Side-chain replacements in a nanobody directed at a streptococcal SH3 domain-containing protein

Target sequence: MQNIPEQGSYTFNEVVEVKNEPKMSAPTEFTFEKGFKLGYYDKVLEADNYQWISYVSYGGLRRYVLIN

Starting nanobody (VHH) sequence: EVQLVESGGGLVQAGDSLRLSCTASGRTISNSMVAWFRQAPGKEREFVSVIMVKSGSTDYADSVRGRFSISADSAKNTVYLQMNSLKPEDTAVYYCAVSASGSGYNPNPEENFAHWGQGTQVTVSS

Folding the sequences together gives this model.
């Protein structure tokens, strides 16, 4: 588990999957490409044996990004 | 030079449908975020909907979820906003916008978008 701030920005060093649940089995809604900056996340969690960051989309949906 | 042209606005009655179009020139939109915003008289411009064109994934403001549908036709370099069950509260100038190359996902959605159309008026009478 990485020690990262509980909120902030995150720049991805690889293609990452964005999901609506913090589960590996959940459908991938879309990806962020290598080098893409998520300008805000407000939650860090461990779920399904992985570390996730999470943000609320412009439309109010909670999204989860696998980082570890 | 990137240019966006909106069309499809007009005057309709509550409960009607309209489809807005946004056609881009000067750049393909296939790897872009394309969004609709709107501004009603006396109010701040607000987010309506966005599409991640490559994946087809969409997001909507709560006030329009279930009534509006955003889609893209990459072959025509065009994004659509299908607006159903229109209400007087939907009256606004609607703008389309496309993200800059190498973009991020900023806390203020307007900061993601480098290129904006001139807007198209939608008026919904009761």
């Amino acid at each position: 588990m990485q020690n990262i701030p509980e909120q902030g920005s995150y720049t991805f060093n690889e293609v990452v999957e964005v999901k609506n649940e913090p589960k590996m089995s959940a459908p991938t809604e879309f990806t962020f490409e290598k080098g893409f900056k998520l300008g805000y996340y407000d939650k860090v969690l461990e779920a399904d044996n992985y570390q996730w960051i999470s943000y609320v989309s412009y439309g109010g949906l909670r999204r989860y990004v696998l980082i570890n | 030079e990137v240019q966006l042209v909106e069309s499809g606005g007009g005057l309709v009655q509550a409960g009607d449908s309209l489809r807005l179009s946004c056609t881009a020139s000067g750049r393909t939109i296939s790897n872009s975020m394309v969004a609709w915003f709107r501004q009603a008289p006396g109010k701040e411009r607000e987010f309506v909907s966005v599409i991640m064109v490559k994946s087809g994934s969409t997001d909507y403001a709560d006030s329009v979820r279930g009534r509006f549908s955003i889609s893209a036709d990459s072959a025509k370099n065009t994004v659509y906003l299908q607006m159903n069950s229109l209400k007087p509260e939907d009256t606004a100038v609607y703008y389309c916008a496309v993200s800059a190359s190498g973009s991020g996902y900023n806390p203020n959605p307007e900061e993601n978008f480098a290129h904006w159309g001139q807007g198209t008026q939608v008026t919904v009478s009761s």

Residues are numbered sequentially along each chain, not by an antibody convention. The binding labels below rest on interfaces in predicted structures, with nothing measured.

The site comprises target strand residues, including Phe30, Phe32, Phe36, Lys37, Leu38 and Tyr55, and loop residues, including Glu33, Tyr40 and Tyr58. Initially, the nanobody's CDR2 rests against Phe30 and Phe32 and hydrogen-bonds to target residues 57 to 59. CDR3 covers Leu38, Tyr40, Tyr55 and Tyr58, while framework Phe47 and Arg65 reach target Tyr58 and Gly59, respectively. Each candidate is compared with the parent sequence, the best design up to that point. All replacements are in the nanobody.

1. M52W is predicted to impair binding severely. In the parent sequence, CDR2 Met52 lies against target Phe30 and Phe32, whereas the candidate cannot be placed reliably on the target. Flexible methionine can mold itself to aromatic rings, and the large, rigid indole probably does not fit the same space. Met52 is kept.

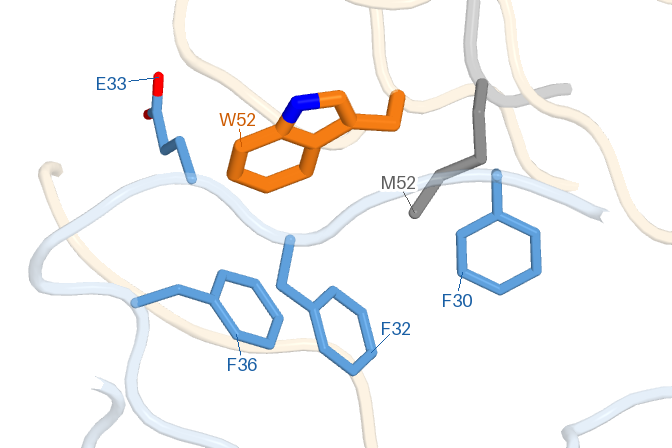
M52W beside target Phe30, Phe32, Glu33 and Phe36, with the old side chain in gray, the new one in orange and target residues in blue. Dashes in these pictures mark polar contacts in a single prediction; the discussion ignores those that don't recur across predictions.

2. Y105S/P107E is computed to be strongly unfavorable. In CDR3, Tyr105 contacts target Leu38, Tyr55 and Tyr58, and Pro107 rests on target Tyr40; with both replaced, no dependable binding mode emerges. Loss of nonpolar surface is a plausible cause, although the two effects cannot be separated. Neither replacement is retained.

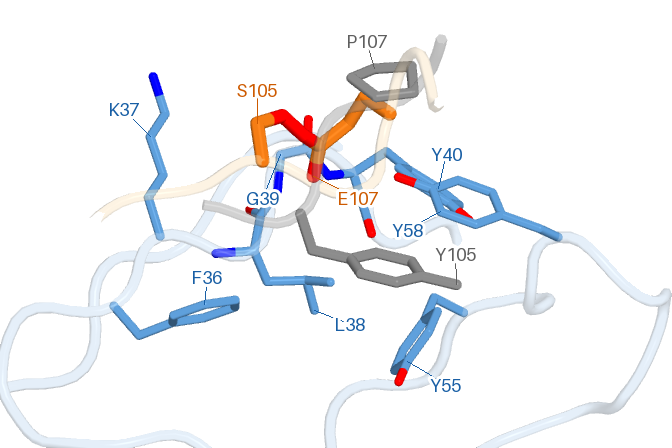
Y105S/P107E laid onto the parent pose, with target residues including Leu38, Tyr40, Tyr55 and Tyr58.

3. P109S is predicted to diminish binding sharply. The ring of CDR3 Pro109 sits against target Tyr58, and the serine candidate has no well-defined orientation. Proline pairs well with aromatic rings and restricts the backbone, so serine may cost both a contact and the shape of the loop. Pro109 stays.

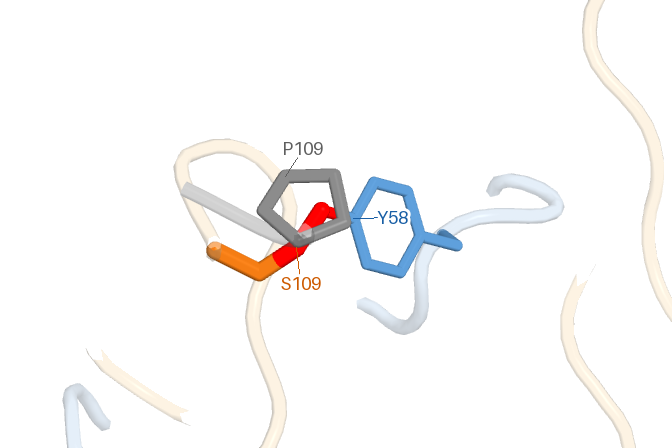
P109S with target Tyr58.

4. For S57R/N106T, the prediction is a large loss of binding. The nanobody's CDR2 Ser57 touches target Phe30, and the backbone of CDR3 Asn106 hydrogen-bonds to target Tyr58. The candidate's placement is too uncertain to assign new contacts. Arginine may crowd Phe30, or branched threonine may strain CDR3. The pair is discarded.

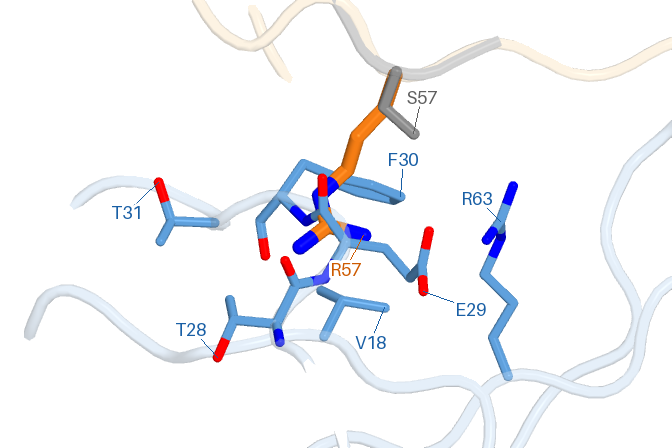
S57R, from the candidate laid onto the parent pose, with target residues including Phe30, Thr31 and Arg63.

5. N106S leaves predicted binding essentially unchanged. Serine keeps the hydrogen bond to target Tyr58, as expected for a bond made by the nanobody's backbone. The asparagine side chain thus seems dispensable, though this does not establish that threonine is tolerated. The parent sequence stands.

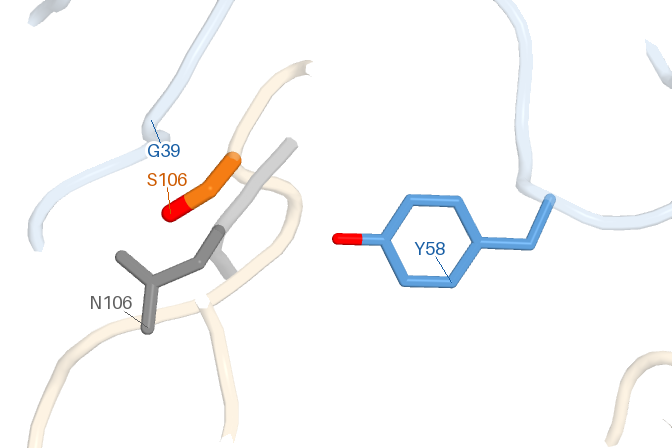
N106S with target Gly39 and Tyr58.

6. P107Q/N112D is predicted to improve binding. In CDR3, Gln107 takes over proline's contact with target Tyr40. Asn112 only grazes target Tyr58, whereas Asp112 lies against it and forms a hydrogen bond, a suitable role for a carboxylate near a phenolic hydroxyl. The nanobody also gains contacts from Val50 to Tyr58 and from Tyr105 to target Phe32, while losing the Asn106 backbone bond. Closer engagement of Tyr58 may explain the gain, but neither replacement is tested alone. Both enter the parent sequence.

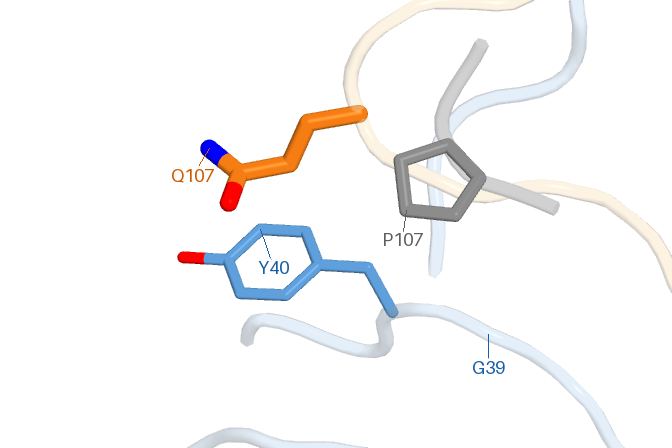
P107Q with target Gly39 and Tyr40.

7. F113Y is computed to be highly unfavorable. CDR3 Phe113 contacts target Tyr58 in the current parent sequence, and tyrosine keeps that contact while adding a hydrogen bond. These contacts do not account for the loss, although the hydroxyl may be hard to accommodate in a snug space. Phe113 is retained.

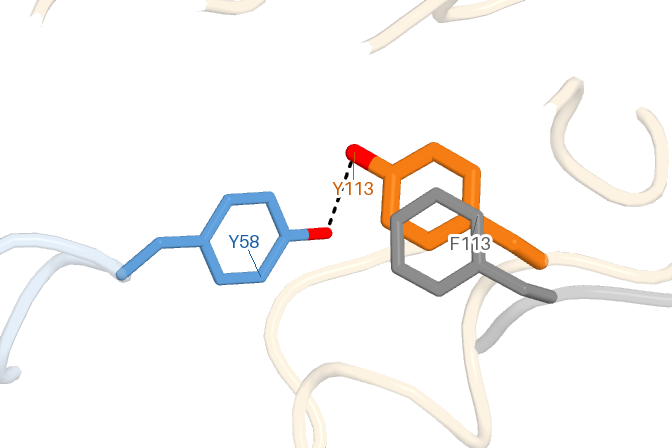
F113Y with target Tyr58.

8. G102R has no appreciable effect on predicted binding. CDR3 Gly102 makes a main-chain hydrogen bond with target Lys37, which arginine preserves while adding a salt bridge to target Glu33. Such an ion pair may yield little once the costs of shedding water and ordering a long side chain are paid. Glycine remains.

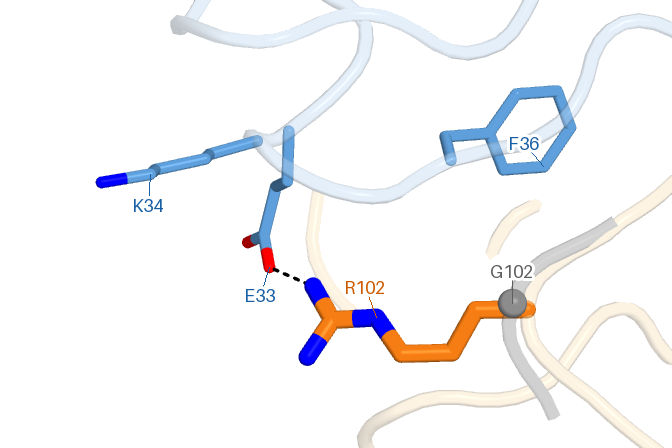
G102R with target Glu33, Lys34 and Phe36.

9. F113L is predicted to impair binding greatly. Unlike phenylalanine, leucine makes no persistent contact with the target. Target Tyr58 also loses its contact with nanobody Val50 and a hydrogen bond from the backbone of nanobody Tyr105. Together with F113Y, this suggests that an unsubstituted phenyl ring has the shape needed to organize the residues around Tyr58. The replacement is not adopted.

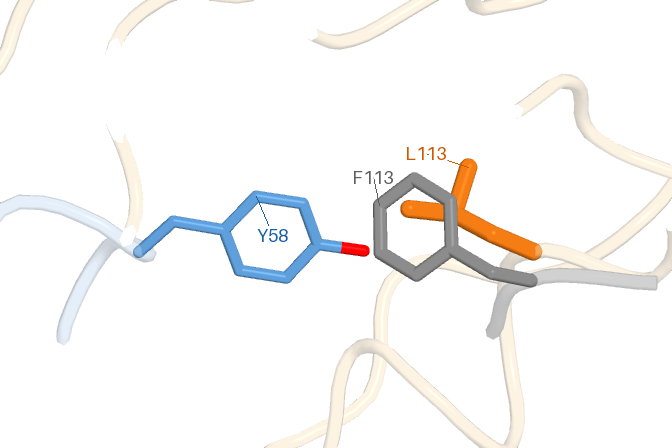
F113L with target Tyr58.

10. Y105L is predicted to boost binding. In the parent sequence, Tyr105 contacts target Phe32, Phe36, Leu38, Tyr55, Ser57 and Tyr58, and its backbone hydrogen-bonds to Tyr40 and Tyr58. Leucine keeps all of these except the contact with Ser57. Nanobody Arg65 gains a contact with target Leu61, while Asp112 no longer lies against the Tyr58 ring. A compact, wholly nonpolar side chain may fit this hydrophobic pocket more comfortably than tyrosine. Leu105 is carried forward.

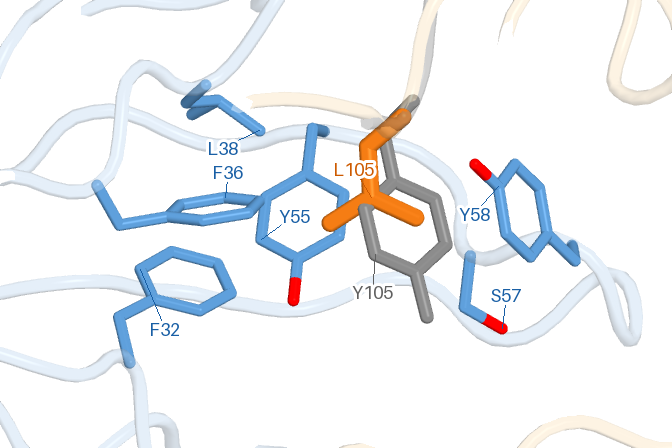
Y105L among target Phe32, Phe36, Leu38, Tyr55, Ser57 and Tyr58.

11. S57G is computed to be favorable. The nanobody's Ser57 contacts target Phe30 and hydrogen-bonds to the backbone of target Thr31, whereas glycine merely brushes Phe30. Nanobody Ser55 now supplies a bond to Thr31, and the backbone of nanobody Thr58 gains one to target Arg63. The nanobody gives up the Phe47 contact with target Gly59 and the Asp59 salt bridge with Arg63. Removing the side chain may let CDR2 settle into a better arrangement. Gly57 joins the parent sequence.

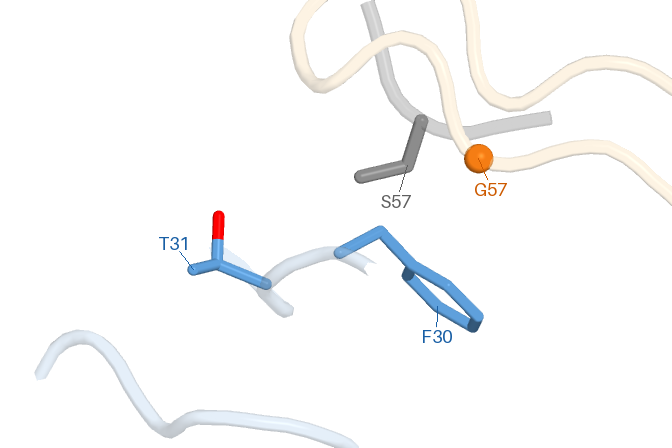
S57G with target Phe30 and Thr31.

12. With N31H, predicted binding stays about the same. CDR1 Asn31 has no lasting contact with the target, while histidine reaches target Glu33 with a hydrogen bond. As with G102R, a new polar link to this loop residue brings no evident benefit, perhaps because water competes for it. Asn31 is kept.

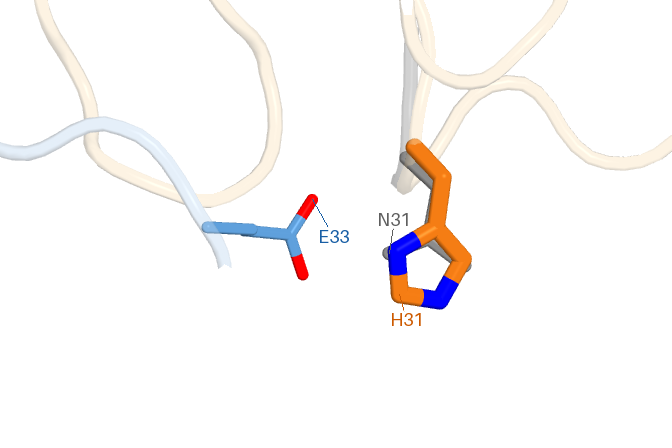
N31H with target Glu33.

13. S55T is computed to be neutral. Threonine maintains the hydrogen bond from CDR2 Ser55 to the backbone of target Thr31 and adds contacts with Thr31 and Glu33. The hydroxyl common to both residues appears to do the useful work, with the methyl group simply tolerated. The parent sequence is unchanged.

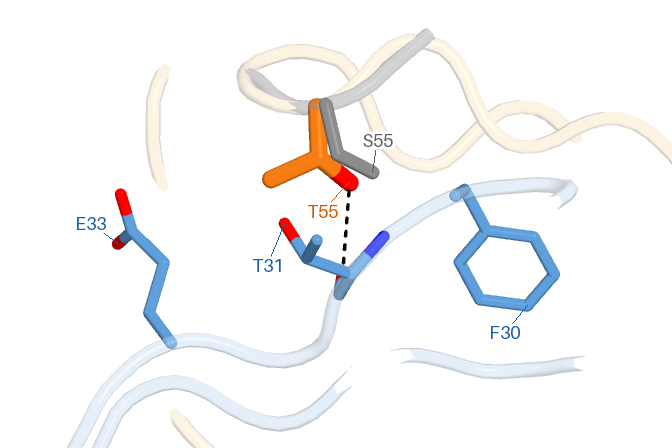
S55T with target Phe30, Thr31 and Glu33.

14. M52S/S103R is predicted to diminish binding substantially. Met52 spans target Phe30, Phe32 and Phe36, but serine reaches only Phe30. In CDR3, Ser103 rests against target Lys37, and arginine brings a second positive charge close to it. Nanobody Ser55 loses its bond to target Thr31, while Phe47 regains contact with target Gly59. Reduced hydrophobic contact and charge repulsion are both possible causes, and this candidate cannot distinguish them. The pair is set aside.

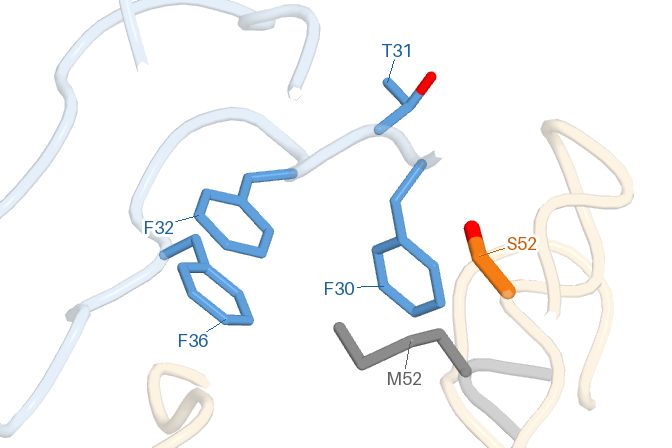
M52S with target Phe30, Thr31, Phe32 and Phe36.

15. S55N/D59T is computed to be very unfavorable. In the parent's CDR2, Ser55 bonds to the backbone of target Thr31, and Asp59 bonds to target Ser57 and the backbone of Tyr58 and Gly59. No trustworthy pose is obtained for the candidate. Threonine is unlikely to reproduce the carboxylate's network, and asparagine may misplace the bond to Thr31, but their separate effects are unknown. Both parent residues stay.

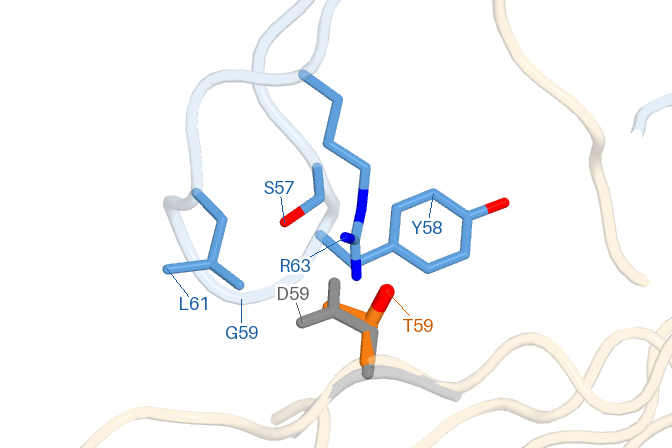
D59T, from the candidate laid onto the parent pose, with target Ser57, Tyr58, Gly59, Leu61 and Arg63.

16. G104L/L105N is predicted to impair binding. In CDR3, Leu104 keeps glycine's main-chain bonds with target Lys37 and Gly39 and adds contacts with Phe32, Phe36 and Tyr58. Asn105, however, only skims Tyr58, lacking Leu105's other pocket contacts and its backbone bonds. Nanobody Asn106 shifts from target Gly39 to Tyr40, where it also makes a hydrogen bond, and Phe47 touches target Gly59. Moving the leucine one position seems to fill the pocket less well, though neither replacement is isolated. The parent sequence is retained.

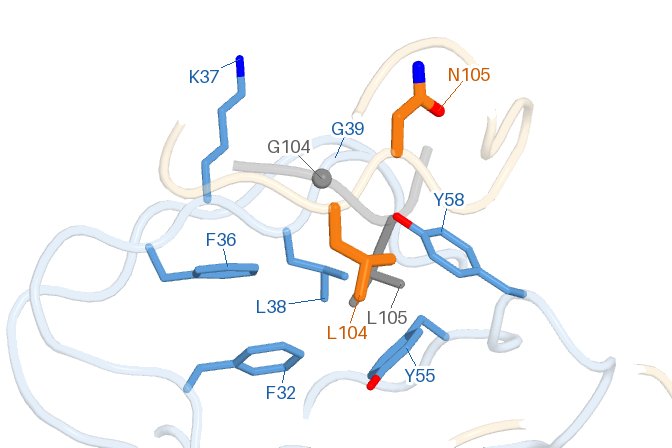
G104L/L105N with target residues including Phe32, Phe36, Leu38, Tyr55 and Tyr58.

17. S103R alone makes little difference to predicted binding. Arginine lies against target Lys37 as serine does, possibly with the two charged tips held apart. Because this candidate shares its parent sequence with M52S/S103R, the large loss for that pair is most plausibly due to removal of Met52. Ser103 remains.

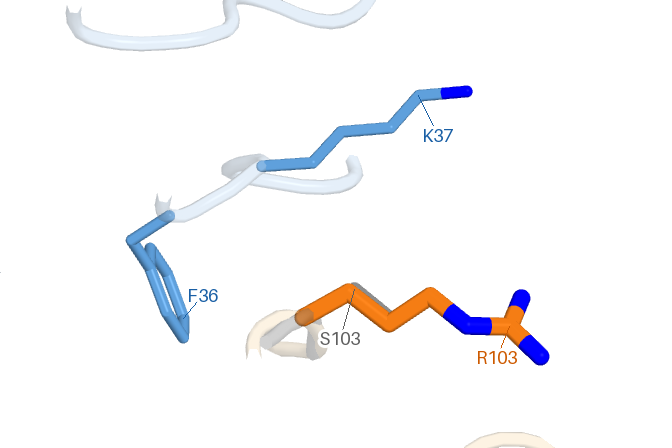
S103R with target Phe36 and Lys37.

The best design overall is candidate 11, which carries S57G/Y105L/P107Q/N112D. It is predicted to bind far better than the starting nanobody, and its interface is modelled with confidence.

Final sequence: EVQLVESGGGLVQAGDSLRLSCTASGRTISNSMVAWFRQAPGKEREFVSVIMVKSGGTDYADSVRGRFSISADSAKNTVYLQMNSLKPEDTAVYYCAVSASGSGLNQNPEEDFAHWGQGTQVTVSS

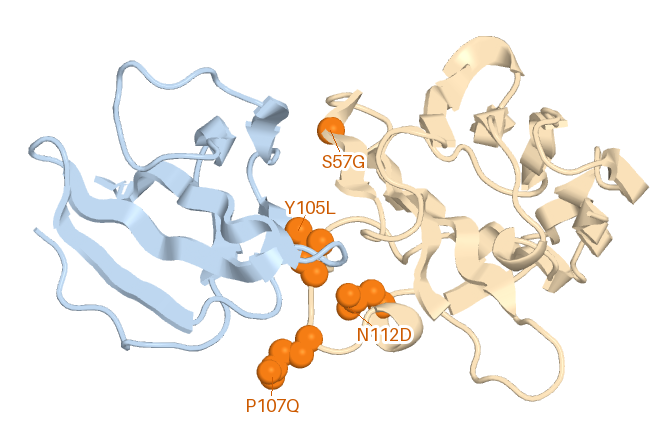
The final complex, with the target in pale blue, the nanobody in pale orange and side chains that differ from the start as orange spheres.

The predictions favor a binder that surrounds target Tyr58 and covers the neighboring hydrophobic surface. Nanobody Met33, Phe47, Val50, Leu105, Pro109 and Phe113 all contact Tyr58, and Asp112, introduced together with Gln107, hydrogen-bonds to it. Proline is preferred to serine at 109, and phenylalanine to tyrosine or leucine at 113. Position 105 suits a compact nonpolar side chain in the pocket lined by target Phe32, Phe36, Leu38 and Tyr55. Position 52 suits flexible, hydrophobic methionine across target Phe30, Phe32 and Phe36.

Around this core, the predictions favor glycine at nanobody position 57 and accept either small hydroxyl residue at 55. They support preserving the hydrogen bonds from nanobody Asp59 to target residues 57 to 59, and the main-chain pairing of nanobody residues 102, 104 and 105 with target Lys37, Gly39 and Tyr40. Extra polar links to target Glu33 offer no computed advantage. The changes to avoid are a much larger or smaller side chain at 52, loss of the rings at 109 and 113, a hydroxyl on the latter, and, on the evidence of paired replacements, a small polar residue at 105.